Side-chain swaps in a minibinder against a CopG domain protein

The target is a ribbon-helix-helix CopG domain-containing protein from Alphaproteobacteria. Its site is a long, mostly helical surface carrying charged, aliphatic and aromatic side chains, and the 89-residue binder lays two helices along it.

Target sequence: MGKPRVNIRISTKLYAQLCEAADKPGVTKTAIVEDALRAWFDPEARSVLEERLLARMDAFDQHQADMEKDLAYTYATLSHFVYYWLTRTEPIPEGERDIAHALGQRRLEYFNEQVSSKMSAAPEPAA

Starting binder: GEEEYRRLERKLDALEAEARALQAQTQALAKQLGEDLDEILRSGSDEAQMAFVKTAIVLINAQIKSIKTSGKIFKTLIKIAKTLREMQQ

Computed backbone of the complex, before any changes:
């Protein structure tokens, strides 16, 4: 006899799932049930997984806070540049707008290509 | 089940490594941006202004990538939490 017998009734959904899981080589219904009972009676294993999840969520919260600080710095620095630019820049003379706009569009296209190249060529920082 | 949990954990590990790399890149670019601004204030040169704008664009794009990676991390954490709940039922 080896192992004691337990006679229980389970839902048809759970029985179907058990049968499907046991339809793999080397897997028995007994093994699946014993693993499930072992997990149920070992609350320390559940606690470890829950603690790991909470730790990863805390790391995520810290990452979000760091990103917010970094973005705020970028915005403030850009605003300072805009202020500098505004204090030193004169309006485009009335008769020169079309020429200035066409040149600006062409220069912007070239600038965007240079930035794209710089982002693609930049080495990844060490982890 | 446990197979899904392990898959999600590996995905999260990869996303977290990517996030750390982007954070390091962002911090280096932010330092450079501040230095570029200081040079503008010191010299007033067009060259300094161009360097600042180039650094700013590269930095903003790195920050956009960080935000996208953060979204993937959050979605993966939700899936992990759901998978753990199903394993306990």
């Amino acid at each position: 006899m080896g192992k004691p017998r337990v006679n229980i009734r389970i839902s048809t959904k759970l029985y179907a799932q058990l049968c499907e899981a046991a339809d793999k080589p080397g897997v028995t219904k007994t093994a699946i049930v014993e693993d499930a009972l072992r997990a149920w009676f070992d609350p320390e294993a559940r606690s470890v997984l829950e603690e790991r999840l909470l730790a990863r969520m805390d790391a995520f919260d810290q990452h979000q806070a760091d990103m917010e600080k970094d973005l705020a710095y970028t915005y403030a620095t850009l605003s300072h540049f805009v202020y500098y630019w505004l204090t030193r820049t004169e309006p485009i003379p009335e008769g020169e707008r079309d020429i200035a706009h066409a040149l600006g569009q062409r220069r912007l296209e070239y600038f965007n290509e240079q930035v794209s190249s710089k982002m693609s060529a930049a080495p990844e920082p060490a982890a | 089940g446990e197979e899904e949990y392990r898959r999600l954990e590996r995905k999260l590990d990869a996303l977290e490594a990517e996030a750390r790399a982007l954070q390091a890149q962002t911090q280096a670019l932010a330092k450079q941006l501040g230095e570029d601004l200081d040079e503008i204030l010191r010299s007033g040169s067009d060259e300094a202004q161009m360097a600042f704008v180039k650094t700013a664009i590269v930095l903003i794009n790195a920050q956009i990538k960080s935000i996208k990676t953060s979204g993937k991390i959050f979605k993966t954490l939700i899936k992990i939490a759901k998978t753990l709940r199903e394993m306990q039922q």

All structures and effects on binding here are computed, not measured. Each variant is compared with the template, the best design up to that point.

1. Swapping binder Thr55 to Glu and Leu59 to Gln is expected to hurt. In the template, Leu59 rests on target Thr74, and Thr55 only grazes target Lys118. The variant cannot be placed reliably, so its contacts are unknown, though losing the leucine's nonpolar packing is a plausible cost.

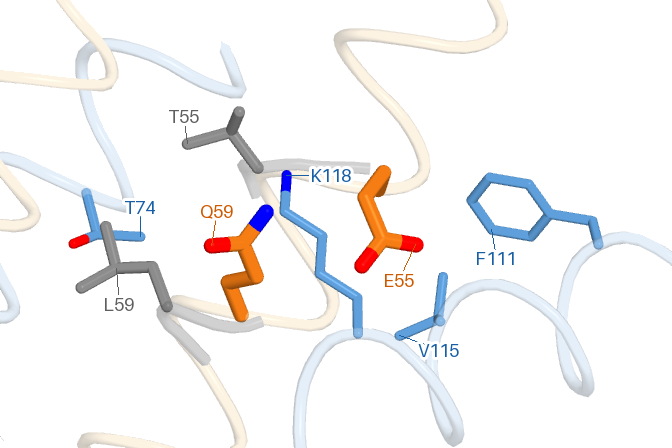
Thr55 to Glu and Leu59 to Gln, overlaid on the template's pose near target Thr74 and Lys118, with old side chains gray, new ones orange and target residues blue. These views use one predicted model apiece and draw its polar contacts as dashes; the text goes by what most predictions agree on, which may be fewer bonds.

2. With binder Gln27 to His and Gln49 to Lys, predicted binding is essentially unchanged. His27 turns a marginal contact with target Asp70 into a hydrogen bond, while Lys49 keeps target Phe81 and trades Tyr84 for Trp85. The new contacts bring no net gain, and the template stays.

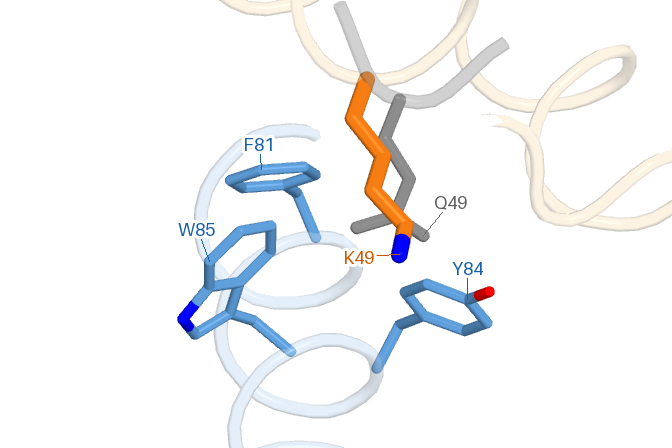
Gln49 to Lys beside target Phe81, Tyr84 and Trp85.

3. The variant with Lys54 to Ile and Ile57 to Ala is predicted to bind more tightly. Ile54 keeps the lysine's contacts with target Phe111 and Gln114 and adds Lys118, while the smaller Ala57 still reaches target Phe111 and Val115. Nearby, binder Met50 gains target Tyr110, and binder Val58 gains target Val115. Removing a positive charge near Lys118 may help, as may trimming bulk so the helix settles. Both swaps enter the template.

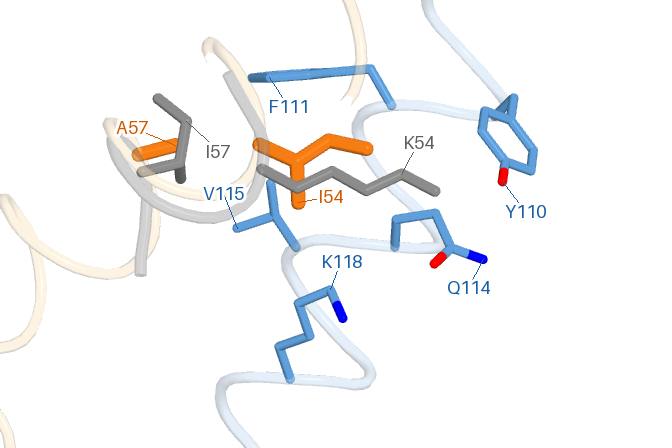
Lys54 to Ile and Ile57 to Ala against target Phe111, Gln114, Val115 and Lys118.

4. Binder Leu77 to Ser and Ile80 to Met reduce predicted binding. Leu77 lies across target Arg56, Met57 and Phe60, whereas serine only brushes target Leu53 and Met57. Met80 keeps the contact with Leu53, but binder Leu84 loses it, and binder Glu9 loses its salt bridge to Arg56. Serine is probably too small and polar for this patch.

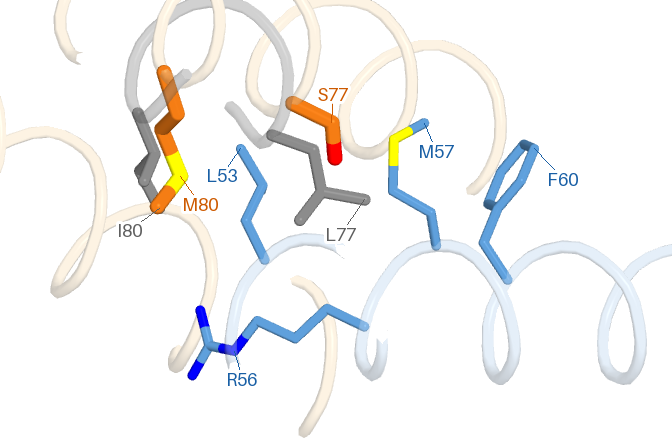
Leu77 to Ser and Ile80 to Met near target Leu53, Arg56, Met57 and Phe60.

5. Changing binder Ile40 to Val and Val53 to Leu is expected to help. The partners stay the same: target Phe81 and Tyr84 for Val40, and target Phe81 and Phe111 for the new leucine. Binder Leu41 also picks up Tyr84. One carbon fewer here and one more there may fit the rings better, though neither swap can be credited alone. Both are carried forward.

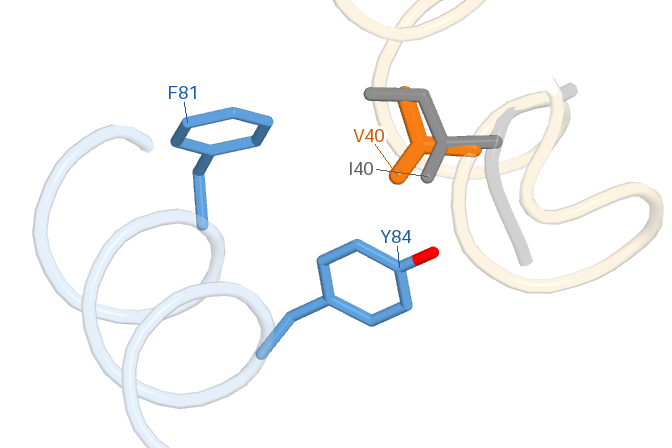
Ile40 to Val beside target Phe81 and Tyr84.

6. With Leu37 to Val and Phe52 to His, the binder is predicted to bind far more weakly. Leu37 covers target Thr77, His80 and Phe81, and Phe52 covers target Thr77, Leu78 and Phe81. Valine scarcely reaches Thr77, histidine holds no lasting contact, and binder Val40 comes off target Phe81 and Tyr84. A shorter side chain together with a more polar one seems to undo this hydrophobic cluster.

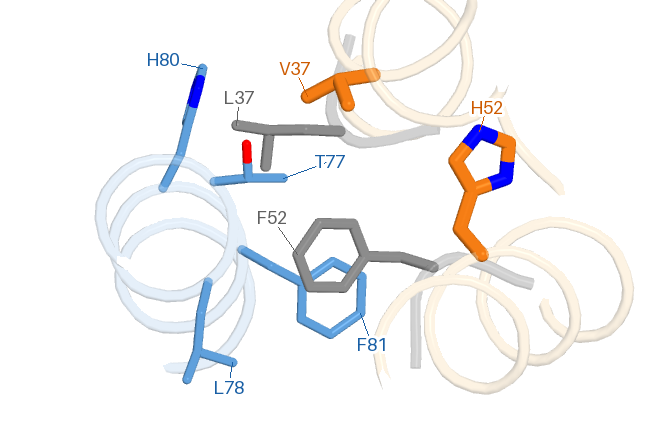
Leu37 to Val and Phe52 to His around target Thr77, Leu78, His80 and Phe81.

7. Binder Val58 to Asp and Ala81 to Tyr are expected to hurt. Asp58 forms a salt bridge with target Lys118 but gives up the valine's packing against target Val115. Tyr81 leans on target Leu53, which alanine hardly reached. The salt bridge may not repay the cost of stripping water from a carboxylate, although the tyrosine could share the blame.

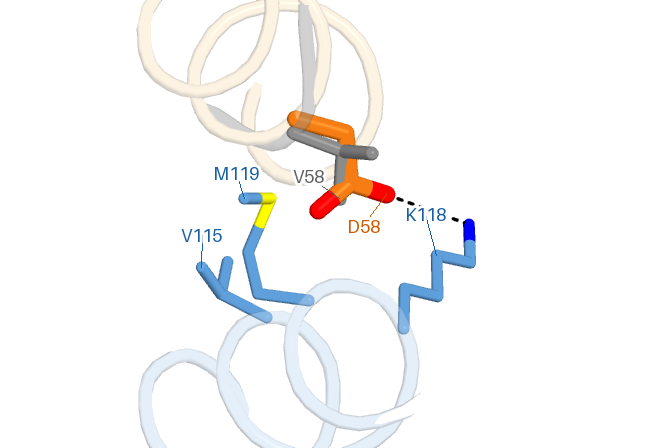
Val58 to Asp near target Val115, Lys118 and Met119.

8. After binder Val40 to Met and Leu84 to Phe, predicted binding is sharply reduced. Met40 still meets target Phe81 and Tyr84, but binder Leu37 loses the former and binder Gln49 the latter. Phe84 keeps target Leu49 while exchanging target Leu53 for Glu50. Either longer side chain may disturb the fit around it.

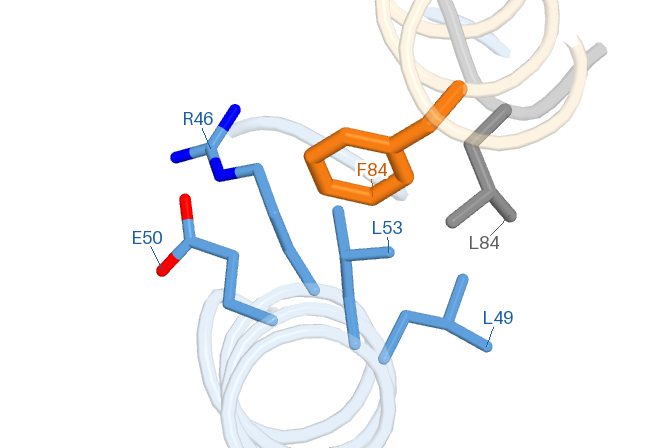
Leu84 to Phe among target Arg46, Leu49, Glu50 and Leu53.

9. Swapping binder Met50 to Tyr and Leu53 to Phe is expected to hurt badly. Met50 spans target Arg107, Tyr110 and Phe111; tyrosine retains only Phe111 of these and hydrogen-bonds to target Gln114. Phe53 touches the same target rings as leucine, Phe81 and Phe111. This aromatic surface may accommodate flexible aliphatic chains more readily than further rigid rings.

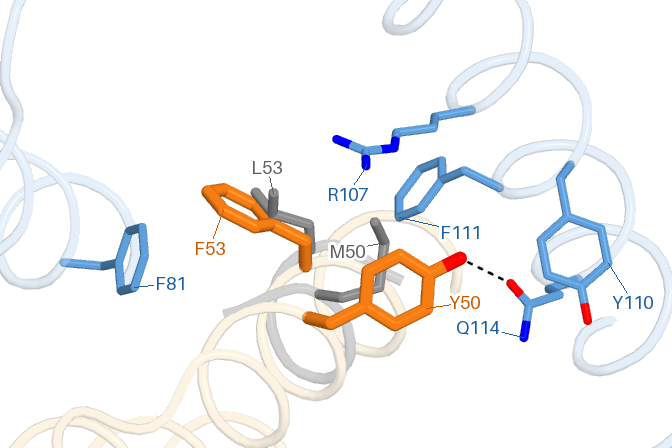
Met50 to Tyr and Leu53 to Phe near target Phe81, Arg107, Tyr110, Phe111 and Gln114.

10. Binder Ile54 to Tyr and Gln63 to Phe leave predicted binding about the same. Tyr54 keeps target Phe111, Gln114, Val115 and Lys118. Gln63 hydrogen-bonds to target Thr74 and the Asp70 backbone, whereas phenylalanine lies against target Met67, Asp70, Leu71 and Thr74. Broader packing may offset the lost hydrogen bonds. Neither swap is kept.

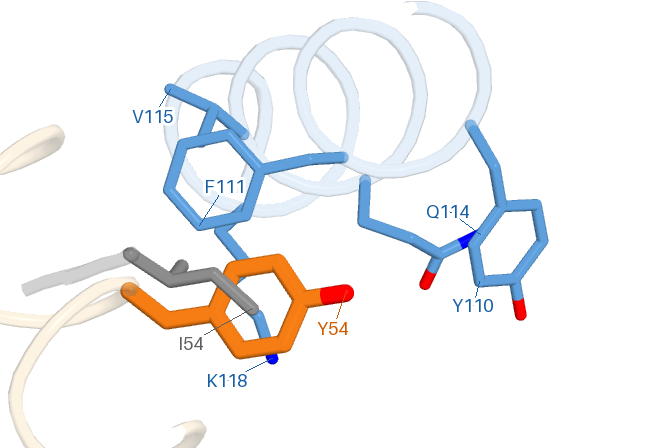
Ile54 to Tyr against target Phe111, Gln114, Val115 and Lys118.

11. With binder Glu9 to Asp and Ile54 to Val, predicted binding is again essentially unchanged. Asp9 preserves the salt bridges to target Arg52 and Arg56, and Val54 keeps the isoleucine's partners. Both positions seem to tolerate a shorter side chain of the same chemistry. The template stands.

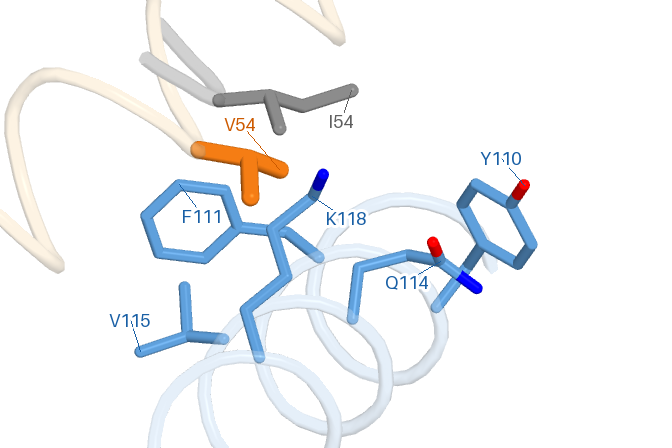
Ile54 to Val beside target Phe111, Gln114, Val115 and Lys118.

12. The variant with Glu9 to Gln and Leu33 to His is predicted to bind much more weakly. Neutral Gln9 replaces the salt bridges to target Arg52 and Arg56 with a hydrogen bond to Arg56. His33 stays on target Thr77 and bonds to the Thr74 backbone, while binder Ala30 loses its backbone hydrogen bond to target Tyr73. Since aspartate is tolerated at binder position 9, the missing charge is a likely cause, but the histidine may contribute.

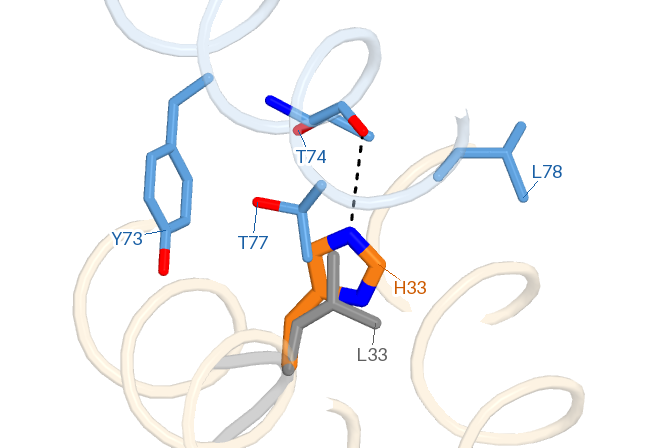
Leu33 to His near target Tyr73, Thr74 and Thr77.

13. Binder Lys65 to Leu and Ile73 to Leu reduce predicted binding. Leu65 loses the lysine's faint contact with target Met119, Leu73 sits on target Phe60 as isoleucine did, and binder Ser66 gains target Met67. These small differences do not explain the result.

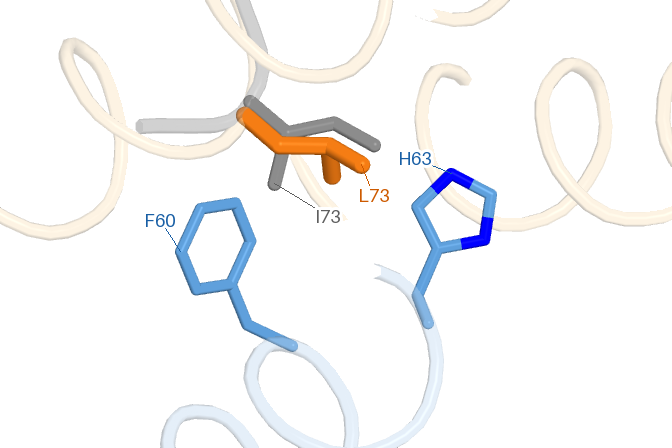
Ile73 to Leu beside target Phe60 and His63.

14. Changing binder Glu16 to Arg and Leu41 to Val is expected to hurt greatly. A salt bridge to target Arg56 gives way to a positive charge close to that arginine, and Val41 nearly loses the leucine's contact with target Tyr84. Binder Leu77 and Ile80 also part from target Met57 and Leu53, respectively. Repulsion and lost packing probably both count.

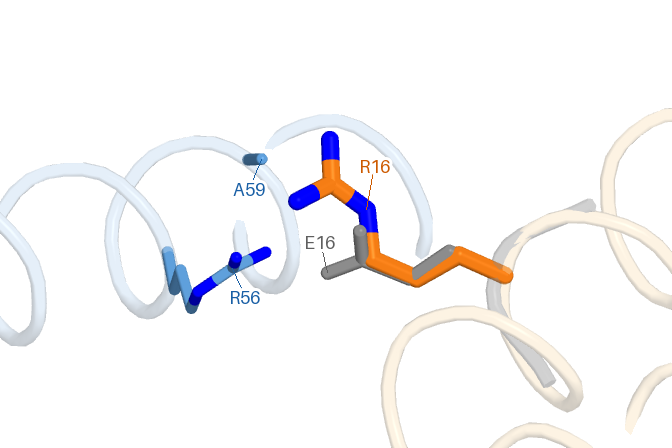
Glu16 to Arg near target Arg56 and Ala59.

15. With binder Leu12 to Trp and Ile54 to Gly, predicted binding is strongly reduced. Glycine, having no side chain, only skims the target Phe111, Val115 and Lys118 surface that isoleucine covered, and it tends to destabilize helices. Trp12 keeps target Arg56 and adds Ala59, but binder Glu16 loses its salt bridge to Arg56, perhaps through crowding.

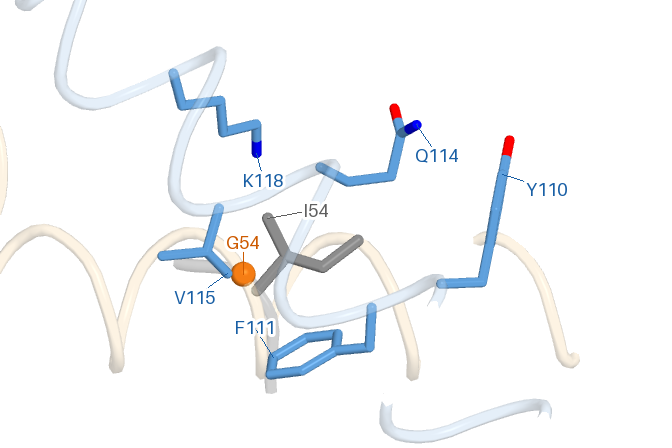
Ile54 to Gly opposite target Phe111, Gln114, Val115 and Lys118.

16. Binder Ala62 to Val and Ile78 to Met improve predicted binding. Neither original residue holds a steady contact with the target. Val62 now rests against target Met119, and Met78 just brushes target Met57. Added nonpolar contact is the likely reason, though the swaps are not tested separately. Both join the template.

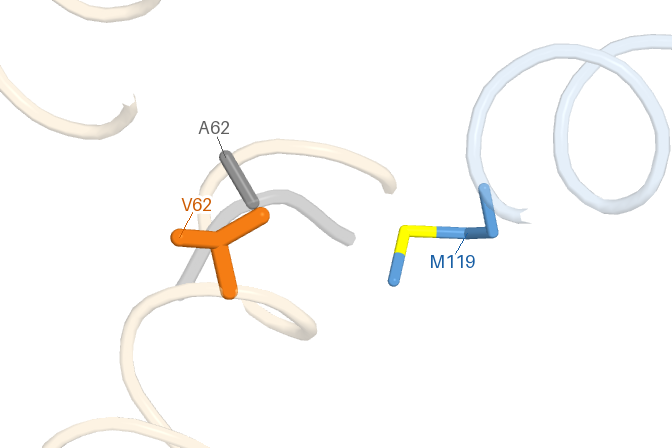
Ala62 to Val beside target Met119.

The best design is variant 16, which carries Ile40 to Val, Val53 to Leu, Lys54 to Ile, Ile57 to Ala, Ala62 to Val and Ile78 to Met. It is predicted to bind far more tightly than the starting binder, and its interface is modelled with confidence.

Final binder: GEEEYRRLERKLDALEAEARALQAQTQALAKQLGEDLDEVLRSGSDEAQMAFLITAAVLINVQIKSIKTSGKIFKTLMKIAKTLREMQQ

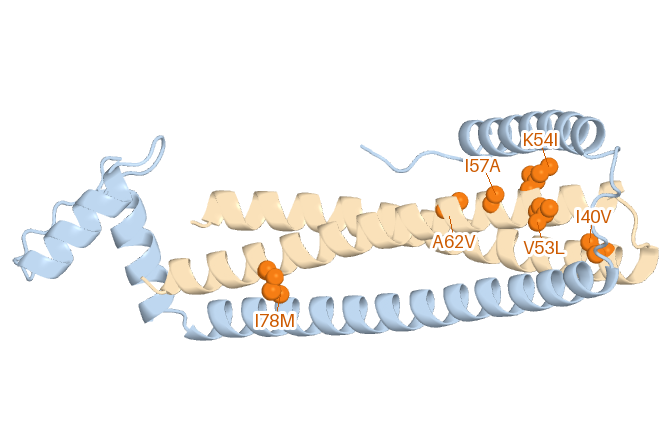
The whole final complex, with the target pale blue, the binder pale orange and side chains that differ from the start as orange spheres.

Because the swaps come in pairs, preferences at single positions are inferences. The predictions favor a close hydrophobic fit around target Thr77, Phe81 and Tyr84, supplied by binder Leu33, Leu37, Val40, Leu41, Phe52 and Leu53. Along the target stretch from Arg107 to Met119, they favor nonpolar side chains of modest size: binder Met50, Ile54, Ala57, Val58 and Val62, with valine or tyrosine also tolerated at 54.

Target Arg52 and Arg56 appear to want acidic partners, meaning glutamate or aspartate at binder position 9, along with Asp13 and Glu16. The neighboring strip of target Leu49, Leu53, Met57 and Phe60 suits binder Ile73, Leu77, Ile80 and Leu84.

The predictions disfavor neutralizing or reversing those acids, shortening side chains until they lose contact, and adding bulk at positions that already fit, as with methionine at binder 40 or rings at 50, 53 and 84. They also argue against giving up established hydrophobic packing for a new hydrogen bond or salt bridge.